# Minibinder variants against a Sutterella reductase-like protein

The target is an NADPH-dependent FMN reductase-like domain-containing protein from Sutterella.

Target sequence: MKILLINGSPREGNTARVLEALAARLGGHDVETLRLGELGIRGCIGCLRCQQDVEHFVCHQTGDDANAVLAKIVAADVVLMATPLYGHCFTAQMKCLDDRMSALMKWVGGEHPHVVSALKDKPMGLAVTCGGPSAGNADLLLALFDKTAEGRQARVFGKYVFEFCPGDPAGFTPDEALLARMAADVAALG

Starting binder: GDTDYTGLSDEELIKAFSAVMDAFFDGDIDRDEFVRNLRNLKKAMADSDKKKVKNILLFIDELLK

Computed backbone of the complex, before any changes:
């Protein structure tokens, strides 16, 4: 399988350690990790030009890395969005990407009018790193991910919260049981 | 255009939504008029139990940020 791991952290921190450990458990697959902190993806500007193009699942705001990442998302067999918890939500970097994903949805008129999604039935997951417990901290992001995936016709294969992450990532050893569950859930998609 | 969609049936709402999407696609209405019509359609669709209307509402929400 082609597995895309997207790290929304602006720094090399706990989320990077989680994804390194997960990738080590996914041997035998084509695993690619993208670090959004190393890319330039601007926020959506609300122009809606993507809705005047039925032929291409591309954002019409050009000059940044968004369309390259959108193309990788469409091509992947499995997508895992991984983010530290910033303000109870995605990082700004991940939210910029998330908002540009509207380009992956089209309305098709005619005899059977419907929404077409480039993400239809695509296995998508969420991994969250946070300094405290999931309850009361990650709840809104977990709900946002489900709601957004529903509208995009994607398949949520799992949501995973690494609780009590340390301030210094050098001392972070990700929960082995949670990593094993993530790897098993991904392997079961094959 | 910018139309009050209250009182329309689910089937009429779906046809109105499709016409608004087509008008924007064809360039017959601009972005601001498109957004106004999407907001009015969302308001009229809010209480529908029809799955296709609920799916359209999710799509409108994706577009309106």
């Amino acid at each position: 399988m082609k597995i895309l791991l997207i790290n929304g952290s602006p720094r090399e921190g706990n989320t990077a350690r989680v994804l390194e450990a997960l990738a080590a458990r996914l041997g035998g697959h084509d695993v690619e990790t993208l670090r959004l902190g190393e890319l330039g993806i601007r926020g959506c500007i609300g122009c809606l030009r993507c809705q005047q193009d039925v032929e291409h699942f591309v954002c019409h705001q050009t000059g940044d890395d968004a369309n390259a990442v959108l193309a990788k998302i469409v091509a992947a067999d499995v997508v895992l969005m991984a983010t530290p918890l910033y303000g109870h939500c995605f990082t700004a970097q991940m939210k910029c990407l998330d908002d540009r994903m509207s380009a992956l949805m089209k309305w098709v008129g005619g005899e059977h009018p419907h929404v077409v999604s480039a993400l239809k039935d695509k296995p998508m997951g969420l991994a969250v790193t946070c300094g405290g417990p999931s309850a009361g901290n990650a709840d809104l992001l977990l709900a946002l991910f489900d709601k957004t995936a529903e509208g995009r016709q994607a398949r949520v294969f799992g949501k995973y919260v690494f609780e009590f992450c340390p301030g210094d990532p050098a001392g972070f050893t990700p929960d082995e049981a949670l990593l094993a569950r993530m790897a098993a859930d991904v392997a079961a998609l094959g | 255009g910018d139309t009050d969609y209250t009182g329309l049936s689910d089937e009429e709402l779906i046809k109105a939504f499709s016409a608004v999407m087509d008008a924007f696609f064809d360039g017959d209405i601009d972005r601001d008029e498109f957004v106004r019509n999407l907001r009015n359609l969302k308001k009229a669709m809010a209480d529908s139990d029809k799955k296709k209307v609920k799916n359209i509402l999710l799509f409108i929400d994706e577009l309106l940020k």

All structures and binding effects described here are computed predictions, not experimental measurements.

## Variant 1

Q: Binder F24, in helix 1, packs against target L48, Q51 and Q52, and its backbone hydrogen-bonds to Q52. What does F24V do?

A: Predicted affinity falls sharply from that of the start, which remains the running best. No reliable binding pose emerges. Valine is probably too short to cover the surface that the ring spans.

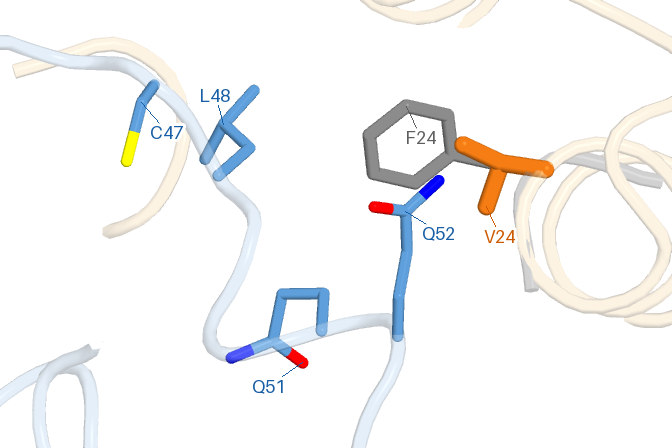
F24V overlaid on the earlier pose near target L48, Q51 and Q52, with the old side chain gray, the new one orange and target residues blue. Each close-up shows one of several predicted models, with close polar atoms joined by dashes; the text follows the consensus of the predictions, so the two can differ.

## Variant 2

Q: Binder E62, in helix 3, hydrogen-bonds to target S102 and forms a salt bridge with R152. The terminal K65 touches target C44 and hydrogen-bonds to S102 and the D99 backbone. How does E62R+K65Y fare?

A: Predicted affinity falls steeply, and the binder cannot be placed with confidence. Arginine may repel target R152, and tyrosine lacks lysine's flexible, charged tip. Either could be responsible.

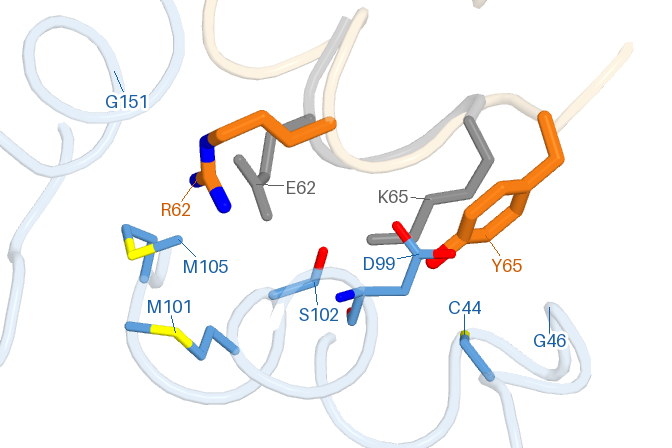
E62R+K65Y near target C44, D99 and S102.

## Variant 3

Q: In binder helix 3, I56 rests on target W107, while F59 contacts M105, K106, W107 and V115. What follows from I56K+F59L?

A: There is a large fall in predicted affinity, with no dependable pose. Adding a charge and shrinking a ring could each spoil the nonpolar packing around target W107.

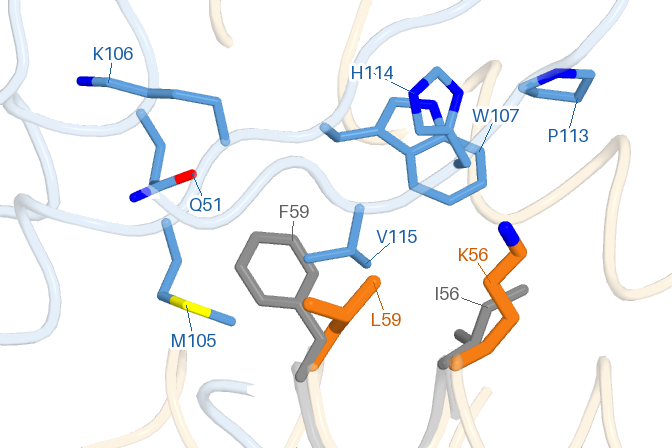
I56K+F59L overlaid on the earlier pose near target M105, W107 and V115.

## Variant 4

Q: Binder S18, in helix 1, both touches target W107 and hydrogen-bonds to it. What is the effect of S18L?

A: Predicted affinity falls a long way, and the docking becomes uncertain. Leucine's side chain cannot hydrogen-bond, so this spot beside the tryptophan seems to need a polar partner.

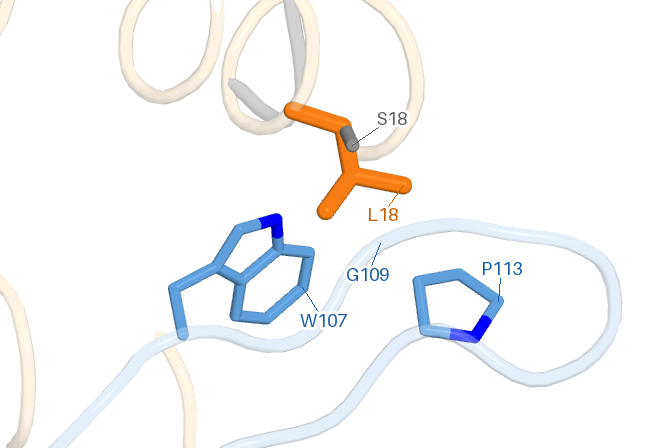
S18L overlaid on the earlier pose near target W107, G109 and P113.

## Variant 5

Q: Binder F25, in helix 1, lies against target Q52, D53 and V54, and binder K65 hydrogen-bonds to target D99 and S102. How does F25L+K65E compare with the running best?

A: Predicted affinity falls. Binder L25 keeps target Q52 and V54 but misses D53. Binder E65 trades the lysine's contacts for a salt bridge with target K95, and sits near the like-charged D99. Repulsion, lost hydrogen bonds and reduced packing may all contribute.

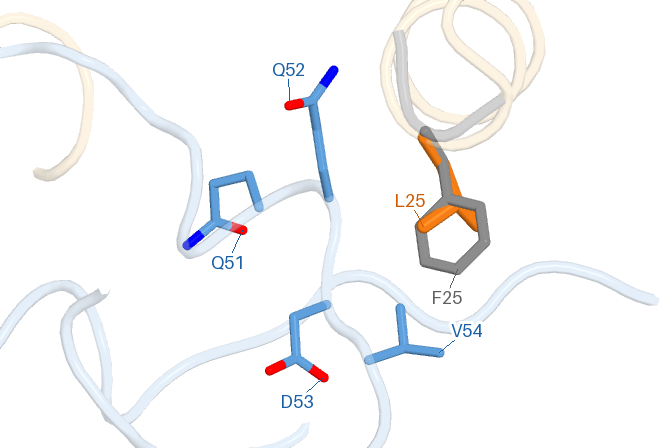
F25L near target Q52, D53 and V54.

## Variant 6

Q: Binder F34, in helix 2, packs against target L48. What happens with F34Y?

A: This one added hydroxyl makes predicted affinity fall sharply, leaving no trustworthy pose. The site may be too snug or too nonpolar for it, whether against the target or within the binder's own core.

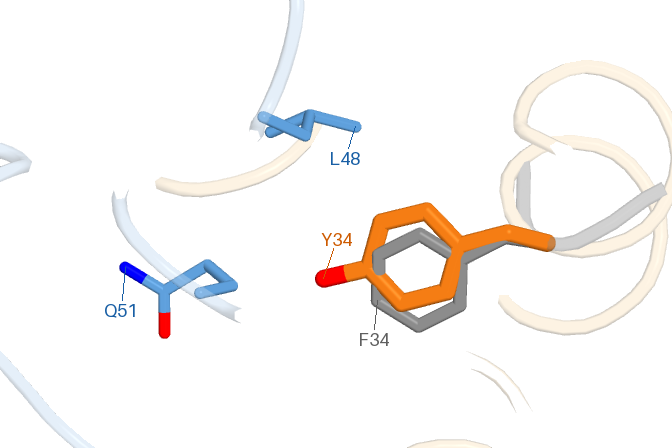
F34Y overlaid on the earlier pose near target L48 and Q51.

## Variant 7

Q: Binder M21, in helix 1, touches target W107, and binder L63, in helix 3, touches target L48 and Q51. What does M21G+L63M do?

A: Predicted affinity falls heavily, and no clear binding mode is found. Glycine removes packing and tends to loosen helices, while methionine may fit differently from the branched leucine. Their effects cannot be separated.

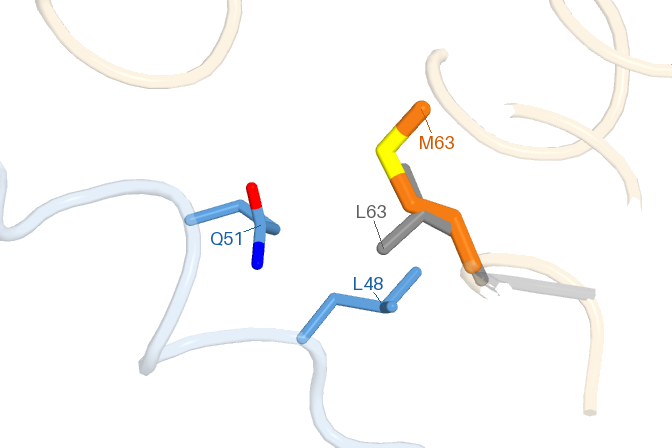
L63M overlaid on the earlier pose near target L48 and Q51.

## Variant 8

Q: Binder M21 meets target W107 with a flexible, unbranched side chain. How does M21F fare?

A: The fall in predicted affinity is large, and the pose is unreliable. Aromatic rings often pack well against tryptophan, but this space may suit methionine's slim shape better than a rigid ring.

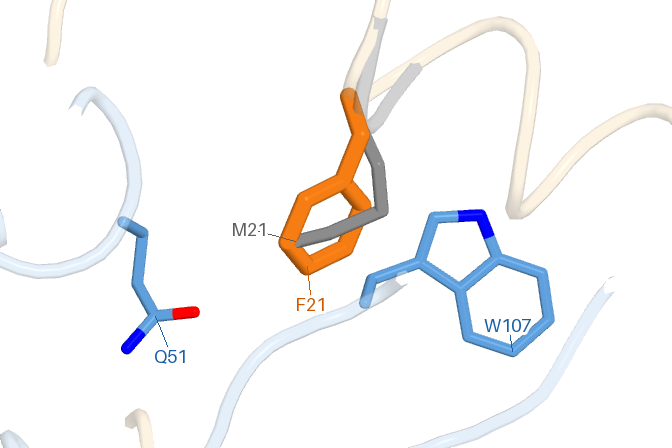
M21F overlaid on the earlier pose near target Q51 and W107.

## Variant 9

Q: Binder F24 covers target L48, Q51 and Q52, and binder F59 covers target M105 through W107 and V115. What comes of F24M+F59L?

A: Predicted affinity falls far below the running best, without a credible pose. Both replacements are hydrophobic, which suggests that ring size or shape matters at one or both sites. F59L has appeared only in pairs, so its own cost is unknown.

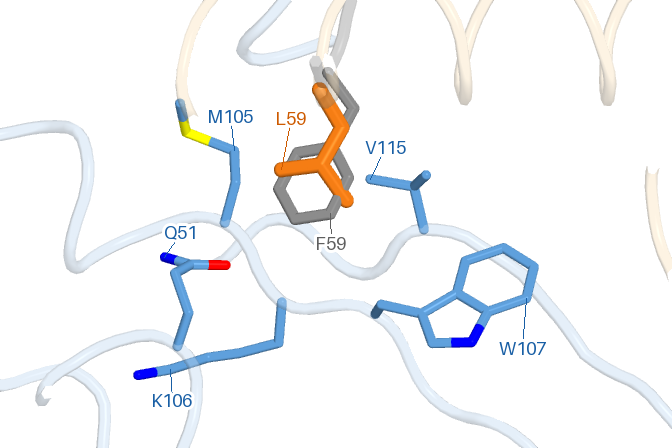
F59L near target M105, K106, W107 and V115.

## Variant 10

Q: Binder R31, in helix 2, hydrogen-bonds to the backbone of target G46. What does R31K change?

A: Although the charge is preserved, predicted affinity falls steeply and the binder's placement is uncertain. Arginine's longer reach and broad hydrogen-bonding tip probably matter here.

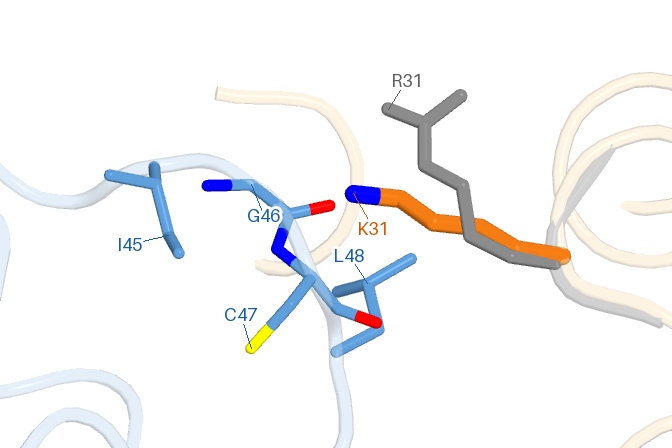
R31K overlaid on the earlier pose near target G46, C47 and L48.

## Variant 11

Q: Binder F25 makes only packing contacts, with target Q52, D53 and V54. What is the result of F25R?

A: Predicted affinity rises, making this the running best. R25 hydrogen-bonds to the backbones of target Q51 and W107 and packs against Q52, V54 and W107. Binder F59 also gains contact with target Q51. Arginine likely helps by linking two stretches of the target while its long stem preserves much of the packing.

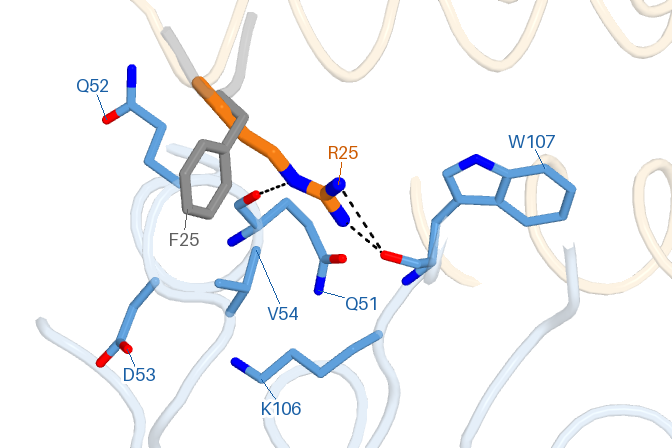
F25R near target Q51, Q52, V54 and W107.

## Variant 12

Q: Binder R25 now links the backbones of target Q51 and W107, while binder E62 engages target S102, M105 and R152. How does R25W+E62Y fare?

A: Predicted affinity falls sharply, with no well-defined pose, so the F25R design stays in place. Bulky rings replace two charged side chains, and losing either set of polar contacts could explain the result.

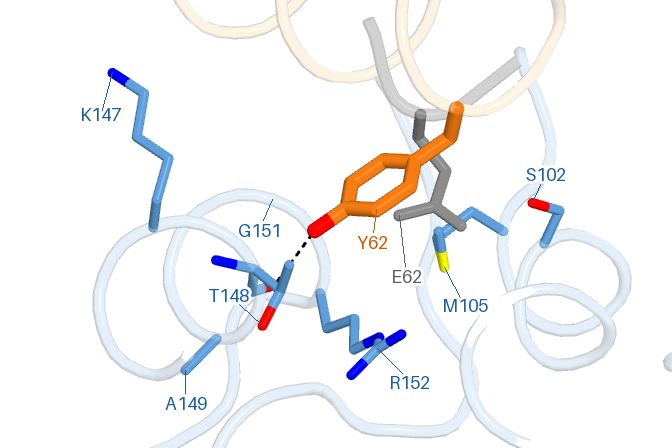
E62Y near target S102, M105 and R152.

## Variant 13

Q: In binder helix 3, N55 only grazes target V115, and L57 has no consistent contact with the target. What does N55D+L57R do?

A: Predicted affinity rises, and both mutations join F25R in the running best. D55 still just brushes target V115, and R57 makes no lasting contact, so the contacts do not explain the gain.

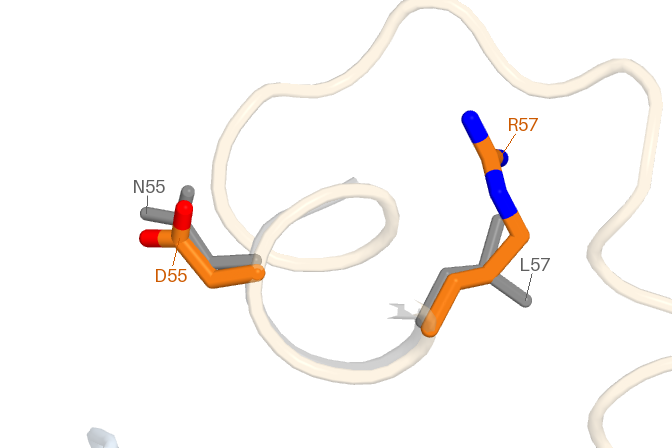
N55D+L57R, with no target residue close enough to be drawn.

## Variant 14

Q: Binder E62 hydrogen-bonds to target S102, touches M105 and pairs with the positive R152. What follows from E62M?

A: Predicted affinity falls. M62 packs against target M105, G151 and R152, and its backbone still bonds to S102, but the side-chain hydrogen bonds and salt bridge disappear. Packing apparently cannot replace the carboxylate, a reading consistent with the paired E62R and E62Y variants.

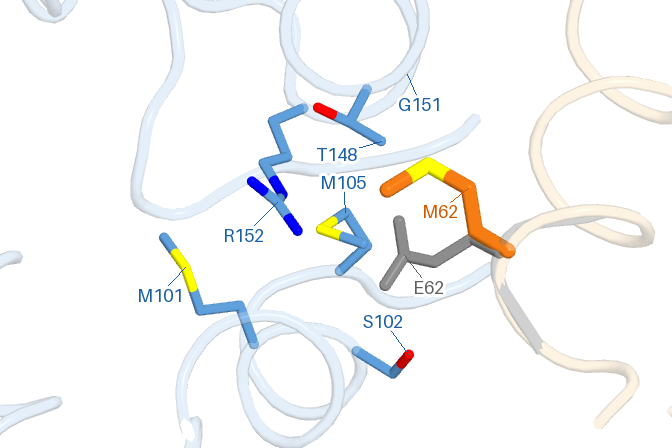
E62M near target S102, M105, G151 and R152.

## Variant 15

Q: Binder S18 hydrogen-bonds to target W107. Binder K52, in helix 3, touches target P113 and hydrogen-bonds to its backbone. What is the effect of S18D+K52L?

A: Predicted affinity rises, and both mutations carry into the running best. D18 retains the hydrogen bond and packing with target W107. L52 gives up the backbone bond but packs against both P113 and W107, while binder I14 loses touch with W107. Aspartate may be a good acceptor for the indole NH, and leucine may suit the two rings, but neither is tested alone.

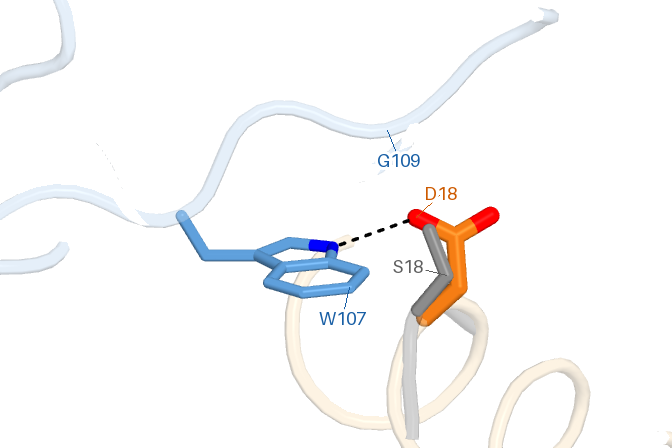
S18D near target W107 and G109.

## Variant 16

Q: Binder D55 makes only glancing contact with target V115. What happens with D55E?

A: Predicted affinity holds about steady, and the running best keeps D55. The longer E55 packs against target V115 and hydrogen-bonds to its backbone. These new contacts bring no clear benefit, perhaps because ordering a flexible side chain offsets them.

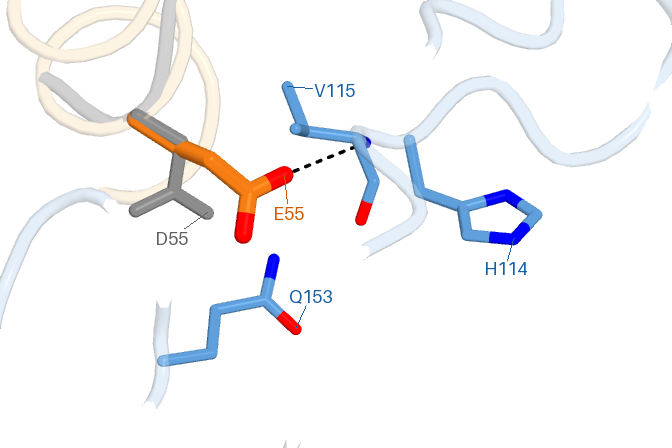
D55E near target H114, V115 and Q153.

## Variant 17

Q: Binder I56 packs against target W107, and binder K65 reaches target C44, D99 and S102. How does I56F+K65T compare?

A: Predicted affinity falls by a wide margin. F56 still touches target W107, but T65 makes no stable contact. Binder D18 and L52 stop packing on W107, and binder E62 loses its backbone bond to target S102. Binder I14 picks up target W107 and P113, and D18 picks up G109. The larger ring may displace its neighbors while threonine releases the chain end, though their shares are unknown.

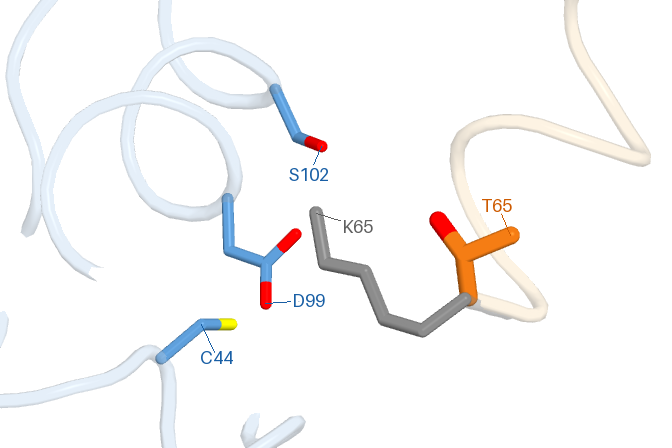
K65T near target C44, D99 and S102.

## Variant 18

Q: Binder F17 and M21, both in helix 1, pack against target W107. What does F17Y+M21G do?

A: Predicted affinity falls, leaving the running best unchanged. Y17 keeps its contact with target W107, whereas G21 has no steady partner. Binder R25 loses its bonds to the target Q51 and W107 backbones, and new packing elsewhere, including binder I14 on W107, does not compensate. Methionine may help position the arginine, but the added hydroxyl could also play a part.

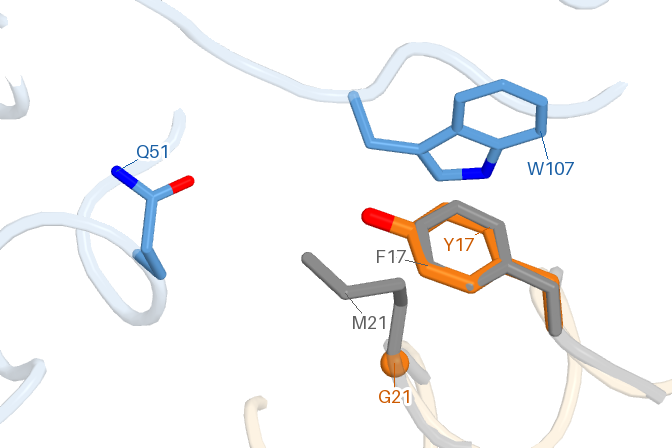
F17Y+M21G near target Q51 and W107.

## The resulting design

The best design overall is variant 15, carrying S18D+F25R+K52L+N55D+L57R. Its predicted affinity is far above that of the start, and its interface is modelled with confidence.

Final binder: GDTDYTGLSDEELIKAFDAVMDAFRDGDIDRDEFVRNLRNLKKAMADSDKKLVKDIRLFIDELLK

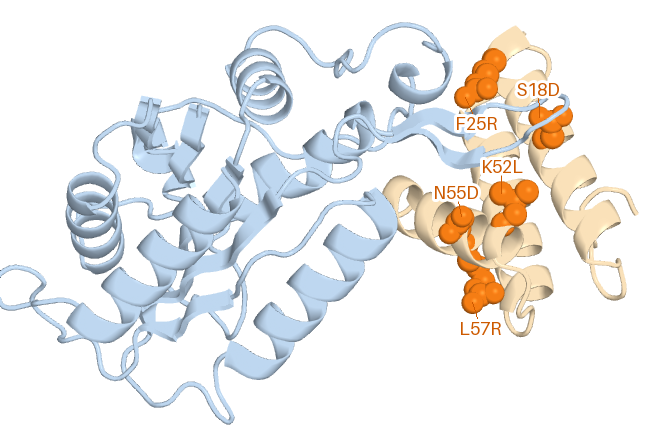
The whole final complex, with the target pale blue, the binder pale orange and side chains that differ from the start as orange spheres.

## What this target wants

The predictions favor a close-fitting nonpolar pocket for target W107, built from binder F17, M21, L52, I56 and F59, with a small hydrogen-bonding residue such as aspartate at binder position 18. Target L48 is covered by binder F24, F34 and L63, and binder L58 rests against target K147, E150 and G151.

Around this packing, the predictions favor specific polar side chains. Arginine at binder position 25 reaches the target Q51 and W107 backbones, and arginine at 31 reaches the G46 backbone. Glutamate at 62 engages target S102 and R152. Lysine at 65 engages target D99 and S102, although it is replaced only in paired mutations. Binder D55 and R57 are favored together for reasons the contacts leave open.

The single mutations to avoid are S18L, M21F, F24V, R31K, F34Y and E62M. Paired results also caution against glycine at binder position 21, a charge or ring at 56, and leucine at 59. Even a conservative substitution can be costly in these predictions, and an added contact does not by itself raise predicted affinity.